The target is a nucleotidyltransferase domain-containing protein from Clostridium.

Target sequence: MFESFENVYLFGSIINEKRTPNDIDLLLIYKDFSSRLLIDLDKISTIFDQLYGFSFDLTVLSEHEEEESSFIIRLNSNYLKLK

Starting antibody Fv, with heavy (HC) and light (LC) chains each numbered sequentially: VH: EVQLVESGGGLVKPGGSLRLSCAASGFNVGEKAMHWVRQAPGKGLEWVSSIVGPGDRTYYADSVKGRFTISRDNSGNSLFLQMNSLRVEDTAVYYCARGNIFSAEVPNLDYFKNWGQGTLVTVSS VL: QSVLTQTPSASGTPGQRVTISCSGSRSNIGSNNVYWFQQFPGAAPQLLIYRNSFRASGVPARFSGSKSDTSASLAISGLRSEDEAHYYCAAYDNSLSGYVFGGGTKVTVL

Folding the sequences together gives this model.
């Protein structure tokens, strides 16, 4: 289900706090836009919304948008890379 | 816990200016999309403006373009709306709201997830 | 005038099913997910349904959402007095490059 994404990160309160958070932040970075990417996003959203006791906040950026924003650098290493 | 608290509302004459603030806690405003949504008394909801990273992209409803400016201060964890050239039809409760950042090429799937309690702006002579 | 069209009111007795419609176009509901918000008198809106049919955290199972073509529907089964509120649909509109709301539906519990 992550086939369309070059990188996947967990960040936010699940990484920064010792207690179980209500929300889980997921960063999804893709190289090239495609219709397959939209299909994969719908699958990810559906599967993760079905997980017990958690809500997922999806952040989606192209490689270019992430580079220009320095989003990962601004997390100050407070993340877990999944892919 | 996510909290959003608006302030800065009040009474202002047509043609005047007002600056709204939204103090955020429980998350970093720089990691999210932030929005202003307003509601005239007895009326429905109307989107006003959004600021969406990356690159601090800003968006405005046609009714406010050129008069309102959205901004944020990530170090102070706050969102702002500078309102100039106010008109009577700008009278409303103004809410700040939080959503997620999405790429410009991907439809935004999660917006207005959390809302503040609002601040009243009255534009009247 | 709202971009999305909702009937202004709906009513039912406790235990009944109430359905709220939301009509849009290809540029909004036809292309993008629908969100529903609940607003009690004097209070801020709260997210009720996201991505057409998923309930927000803490929302009872008696609330359900659906979407077909350019229209969306919110249903309340087993209506309760605490469901008396205004309900708003929303979607992103590609042609306006912005978010649009319905005019709201006041649900009254008789």
């Amino acid at each position: 289900m992550f086939e369309s994404f070059e990188n996947v990160y967990l960040f936010g309160s699940i990484i920064n706090e010792k207690r179980t958070p209500n929300d889980i932040d997921l960063l999804l970075i893709y190289k090239d836009f495609s219709s397959r990417l939209l299909i994969d996003l719908d699958k990810i959203s559906t599967i993760f919304d079905q997980l017990y006791g958690f809500s997922f906040d999806l952040t989606v950026l192209s490689e270019h948008e992430e580079e220009e924003s320095s989003f990962i650098i601004r997390l100050n290493s407070n993340y877990l890379k999944l892919k | 816990e996510v909290q959003l608290v608006e302030s800065g509302g009040g009474l202002v004459k047509p043609g005047g200016s007002l600056r709204l603030s939204c103090a955020a806690s429980g998350f970093n405003v720089g990691e999210k999309a932030m929005h202003w949504v307003r509601q005239a008394p007895g009326k429905g909801l109307e989107w006003v403006s959004s600021i969406v990273g990356p690159g601090d992209r800003t968006y405005y409803a046609d009714s406010v373009k050129g008069r309102f400016t959205i901004s944020r201060d990530n170090s102070g964890n706050s969102l702002f709306l500078q309102m100039n050239s106010l008109r009577v039809e700008d009278t409303a409760v103004y809410y700040c709201a939080r959503g997620n950042i999405f790429s410009a090429e991907v439809p935004n799937l999660d917006y207005f997830k959390n809302w503040g309690q609002g601040t009243l702006v009255t534009v009247s002579s | 005038q709202s971009v999305l069209t909702q009937t202004p009111s709906a009513s039912g007795t406790p235990g009944q099913r109430v359905t709220i419609s939301c009509s849009g176009s290809r540029s909004n509901i036809g292309s993008n997910n629908v969100y529903w918000f609940q607003q009690f008198p004097g209070a801020a809106p709260q997210l009720l349904i996201y991505r057409n049919s998923f309930r927000a955290s803490g929302v009872p199972a008696r609330f359900s959402g659906s979407k077909s073509d350019t229209s969306a529907s919110l249903a309340i089964s087993g209506l309760r007095s605490e469901d008396e509120a205004h309900y708003y649909c929303a979607a992103y509109d590609n042609s306006l490059s912005g978010y649009v709301f319905g005019g709201g539906t006041k649900v009254t519990v008789l």

All structures and binding outcomes here are computational estimates, and none has been measured.

What happens with L to T at HC position 109 and K to G at HC position 113? L109 has no steady contact, while K113 forms a salt bridge with target D57. The pair is predicted to weaken binding, and the candidate cannot be placed reliably on the target. Losing the positive charge beside D57 is a plausible cause.

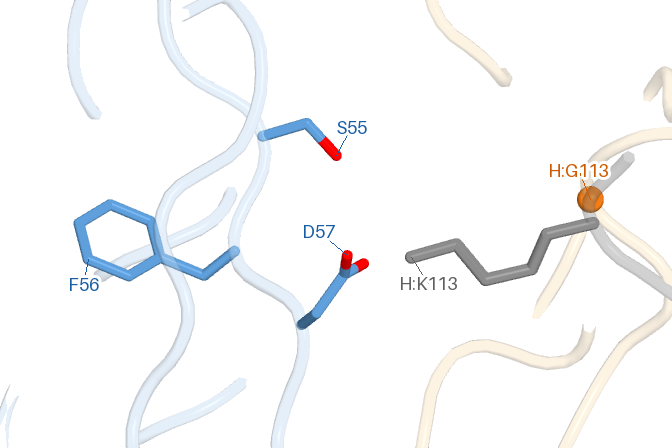
HC K to G at position 113, overlaid on the earlier pose near target S55, F56 and D57, with the old side chain gray, the new orange and the target blue. In every panel, a dashed line is a polar contact in that particular model; the text follows the consensus of the predictions, so the two can differ.

How about F to M at HC position 102 with S to R at HC position 103? F102 rests against target V60, and S103 hydrogen-bonds to target Y30, E65 and the V60 backbone. This candidate is predicted to bind worse. Its pose is uncertain, but arginine may be too large for the serine's space.

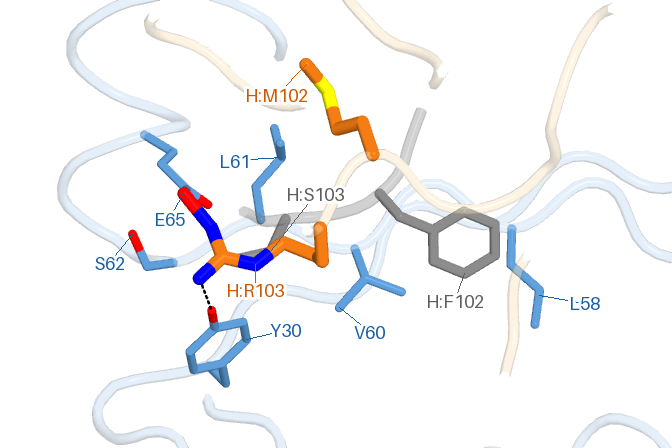
HC F to M at position 102 and S to R at 103, near target Y30, V60 and E65.

What of S to G at HC position 103, plus N to H at LC position 32? Besides its hydrogen bonds, the serine touches target L61; the asparagine has no regular partner. The pair is predicted to be neutral and is not kept. G103 only grazes the target, H32 stays unengaged, and HC N100 and F102 gain backbone hydrogen bonds to target L58, perhaps offsetting the loss.

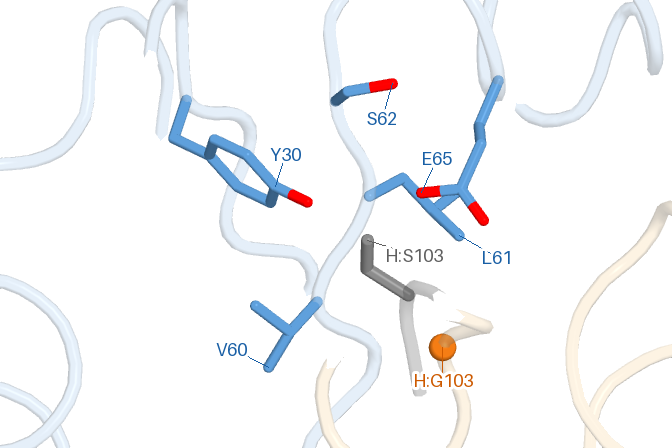
HC S to G at position 103, beside target Y30, V60, L61 and E65.

What do N to W at HC position 100 and E to A at HC position 105 do? N100 lies against target D57 and L58, while E105 hydrogen-bonds to target Y30 and touches F33. Together they are predicted to be deleterious. No dependable pose emerges, though tryptophan could crowd the target strand whose backbone the asparagine bonded to.

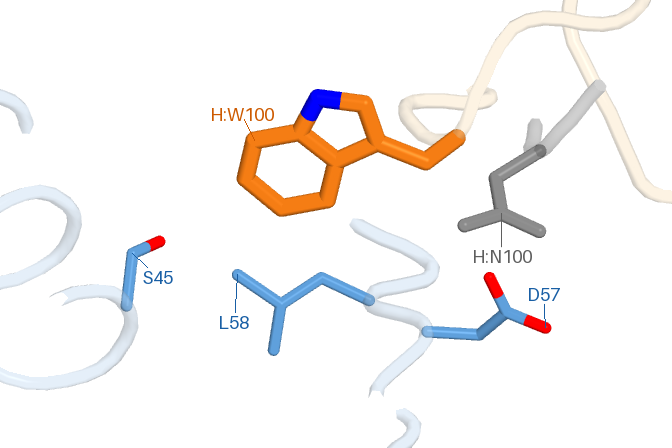
HC N to W at position 100, with target S45, D57 and L58.

How does P to T at HC position 54 fare alongside S to V at HC position 103? The proline meets target L61, E65 and S69, and the serine bonds to target Y30, V60 and E65. Binding is predicted to weaken, with no clear placement. Since glycine seemed tolerable at 103, valine's bulk or the lost proline packing may be responsible.

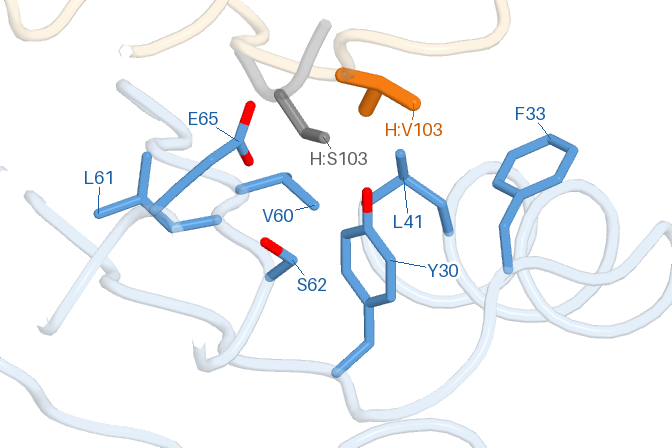
HC S to V at position 103, near target Y30, V60, L61 and E65.

What follows from E to F at HC position 105 and Y to R at LC position 50? E105 contacts target Y30 and F33, and Y50, a framework residue, hydrogen-bonds to target D49. This candidate is predicted to bind better and becomes the working design. F105 sits against F33, R50 forms a salt bridge with D49, and HC N100 and F102 gain backbone bonds to the target strand, although HC S103 loses two hydrogen bonds. Either substitution could help: one brings a ring to an aromatic patch, and the other pairs opposite charges.

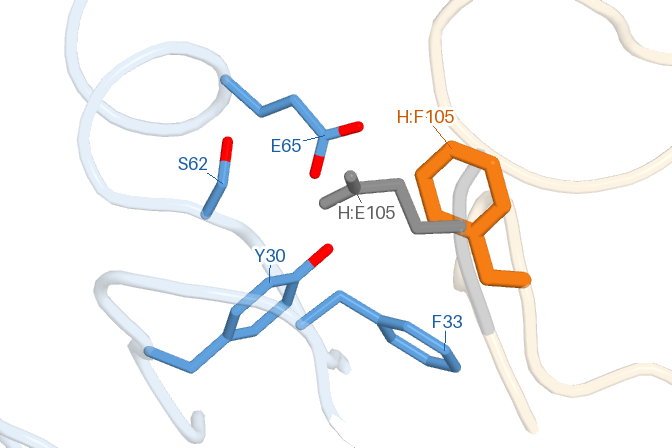
HC E to F at position 105, beside target Y30, F33 and E65.

And F to V at HC position 102, with R to Y at LC position 50? F102 now bonds through its backbone to target L58 and V60 and lies against T59 and L61; R50 pairs with target D49. The candidate is predicted to bind far worse and has no trustworthy pose. Tyrosine gives up the salt bridge, and valine may cover the strand less well.

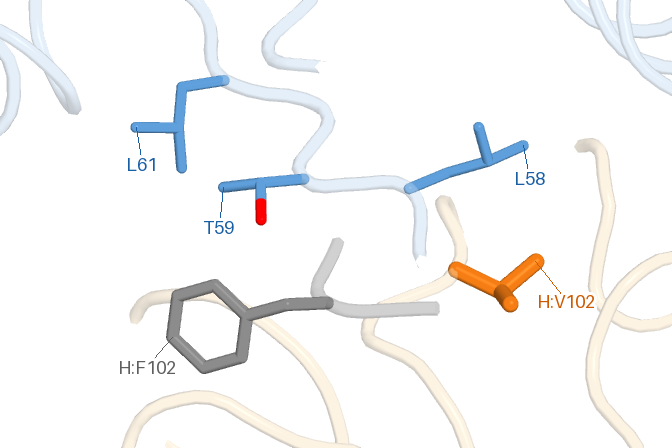
HC F to V at position 102, overlaid on the earlier pose by target L58, T59 and L61.

What comes of V to A at HC position 106 and F to N at LC position 54? V106 touches target L38 and L41, and F54 leans on target D49. The pair is predicted to be beneficial, and both join the working design. The new residues only brush the target, and LC R51 loses bonds to target D42 and T46, so the contacts do not explain the gain.

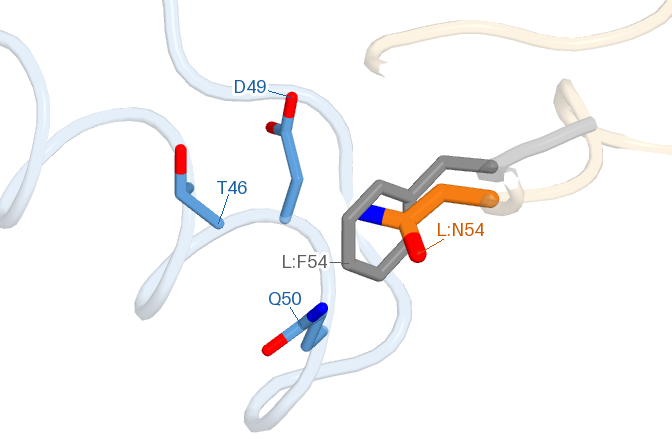
LC F to N at position 54, near target T46, D49 and Q50.

How do F to L at HC position 105 and N to W at HC position 108 compare? F105 now nestles among target Y30, F33, L37, L38, L41 and V60, while N108 has no steady partner. The substitutions are predicted to weaken binding. L105 keeps only Y30 and F33, and W108 reaches L38. Leucine probably fills this hydrophobic patch less completely than the ring.

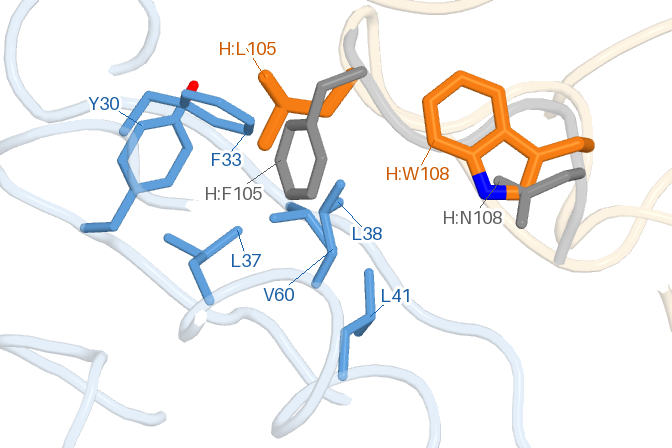
HC F to L at position 105 and N to W at 108, among target Y30, F33, L38 and L41.

What about R to N at LC position 51 and N to D at LC position 54? R51 touches target S45 and forms a salt bridge with D49, which N54 skims. Much weaker binding is predicted, and the pose is unresolved. Removing a positive charge while adding a negative one likely suits the acidic D49 poorly.

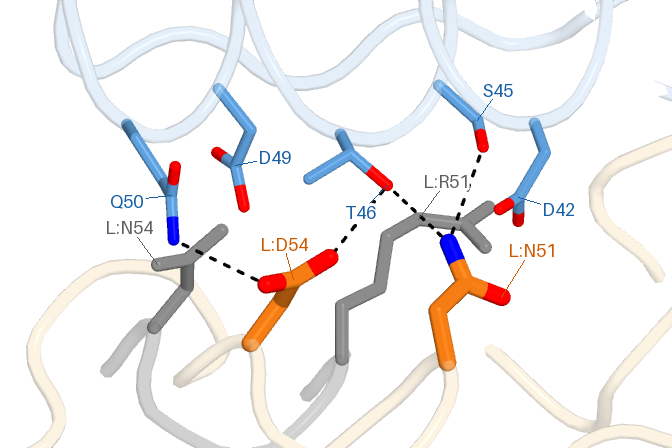
LC R to N at position 51 and N to D at 54, near target D42, S45 and D49.

What if the HC takes E to S at position 31 and A to T at positions 104 and 106? E31 touches target F71 and pairs with R74; A104 grazes target E65, and A106 target L38 and L41. The trio is predicted to be deleterious. T104 gains a hydrogen bond to E65, but T106 has no steady contact and S31 loses both partners, which may outweigh that bond.

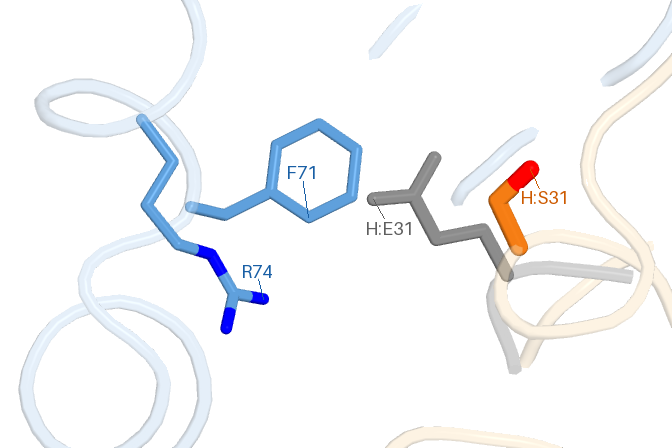
HC E to S at position 31, with target F71 and R74.

Where does F to N at HC position 102 lead, combined with R to Y at LC position 50 and N to F at LC position 54? F102 covers target T59 and L61, R50 pairs with target D49, and N54 sits loosely nearby. This candidate is predicted to bind far worse. N102 keeps the backbone bonds but loses L61, and both LC rings touch D49 without a salt bridge. Lost packing and lost charge could each contribute.

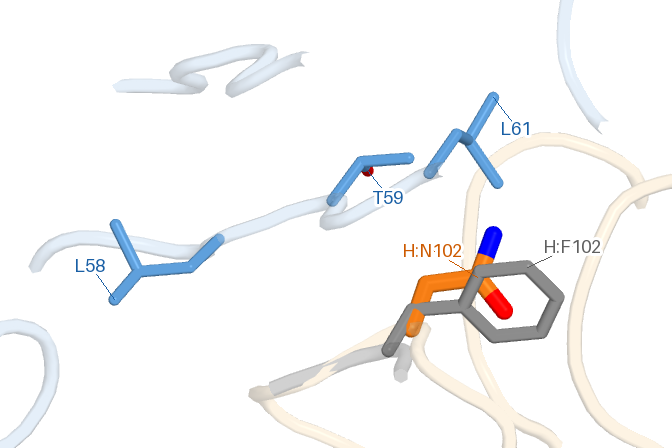
HC F to N at position 102, beside target L58, T59 and L61.

What is the effect of HC substitutions R to K at position 98, A to S at position 104 and P to G at position 107? R98 forms salt bridges with target D23 and D57, A104 hardly reaches target E65, and P107 has no lasting contact. They are predicted to strengthen binding, and all enter the working design. K98 keeps only D57, S104 hydrogen-bonds to E65, and G107 stays unengaged. HC N100 also gains a hydrogen bond to target D57, and LC N33 one to target D42. These added bonds may explain the gain, though no single substitution can be credited.

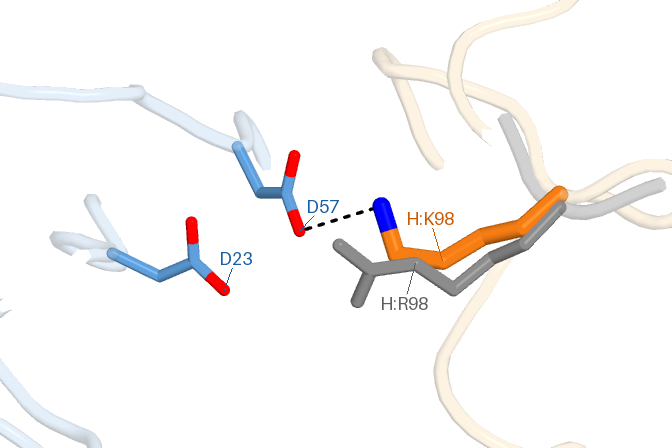
HC R to K at position 98, with target D23 and D57.

How does the design respond to N to G at HC position 100 and F to E at HC position 105? N100 bonds to target F56, D57 and L58, and F105 occupies the hydrophobic patch around target F33. The pair is predicted to be strongly deleterious, leaving no credible pose. Glycine may loosen the strand pairing, while glutamate returns a charge to largely nonpolar surroundings.

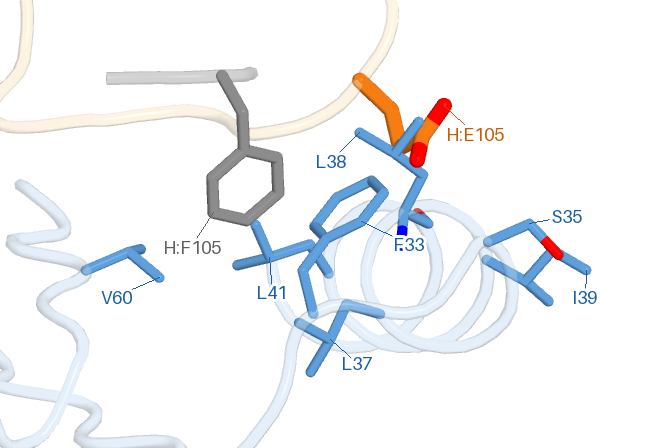
HC F to E at position 105, overlaid on the earlier pose among target F33, L37, L38 and L41.

What happens with P to K at HC position 54 and K to H at HC position 113? P54 rests on target L61 and E65, while K113 bonds to target S55 and F56 and pairs with D57. Binding is predicted to weaken greatly. K54 merely skirts target E65, E68 and S69, and H113 just reaches S55. Histidine, shorter and mostly uncharged, probably cannot replace the lysine, and the lost proline packing may matter too.

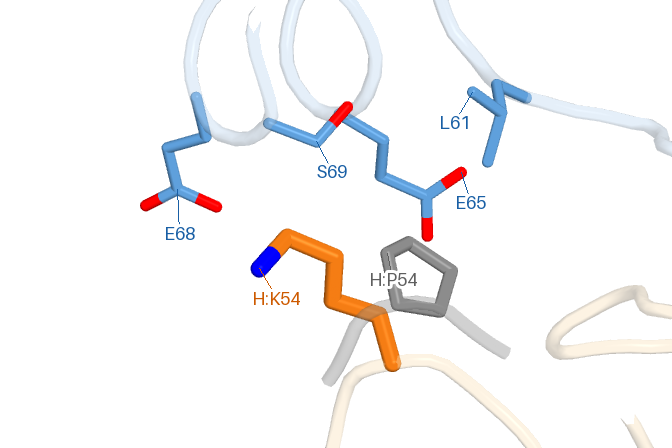
HC P to K at position 54, near target L61, E65, E68 and S69.

The best design overall carries HC K98, S104, F105, A106 and G107 with LC R50 and N54. It is predicted to bind far better than the start, with moderate confidence in the modelled interface.

Final sequence: VH: EVQLVESGGGLVKPGGSLRLSCAASGFNVGEKAMHWVRQAPGKGLEWVSSIVGPGDRTYYADSVKGRFTISRDNSGNSLFLQMNSLRVEDTAVYYCAKGNIFSSFAGNLDYFKNWGQGTLVTVSS VL: QSVLTQTPSASGTPGQRVTISCSGSRSNIGSNNVYWFQQFPGAAPQLLIRRNSNRASGVPARFSGSKSDTSASLAISGLRSEDEAHYYCAAYDNSLSGYVFGGGTKVTVL

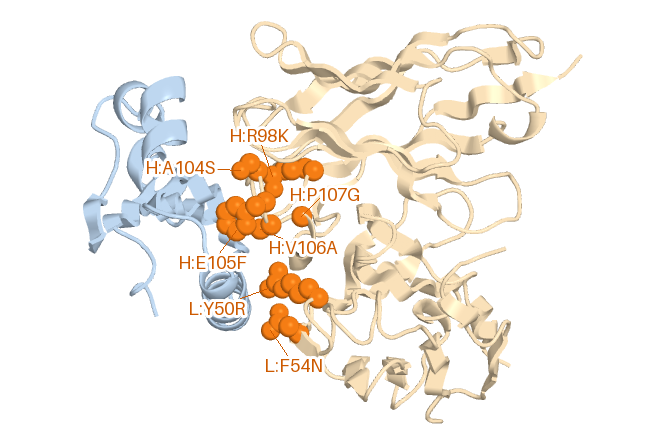
The whole final complex, with the target pale blue, the binder pale orange and side chains that differ from the start as orange spheres.

For this target, the predictions favor an HC CDR3 loop that pairs backbone to backbone with target L58 and V60, using asparagine at HC 100 and phenylalanine at HC 102, and sets an aromatic ring at HC 105 into the patch around target F33. They also favor positive charges facing the target's aspartates: HC K32, K98 and K113 around D57, and LC R50 and R51 at D49. Around this core they favor keeping HC E31 by target F71 and HC P54 on target L61, with a small residue at HC 103 and a small hydrogen-bond donor at HC 104 for target E65.

They disfavor removing those positive charges, adding an acid near target D49, putting bulk at HC 100 or 103, and replacing the rings at HC 102 or 105. Because every candidate combines substitutions, each single-position preference remains an inference.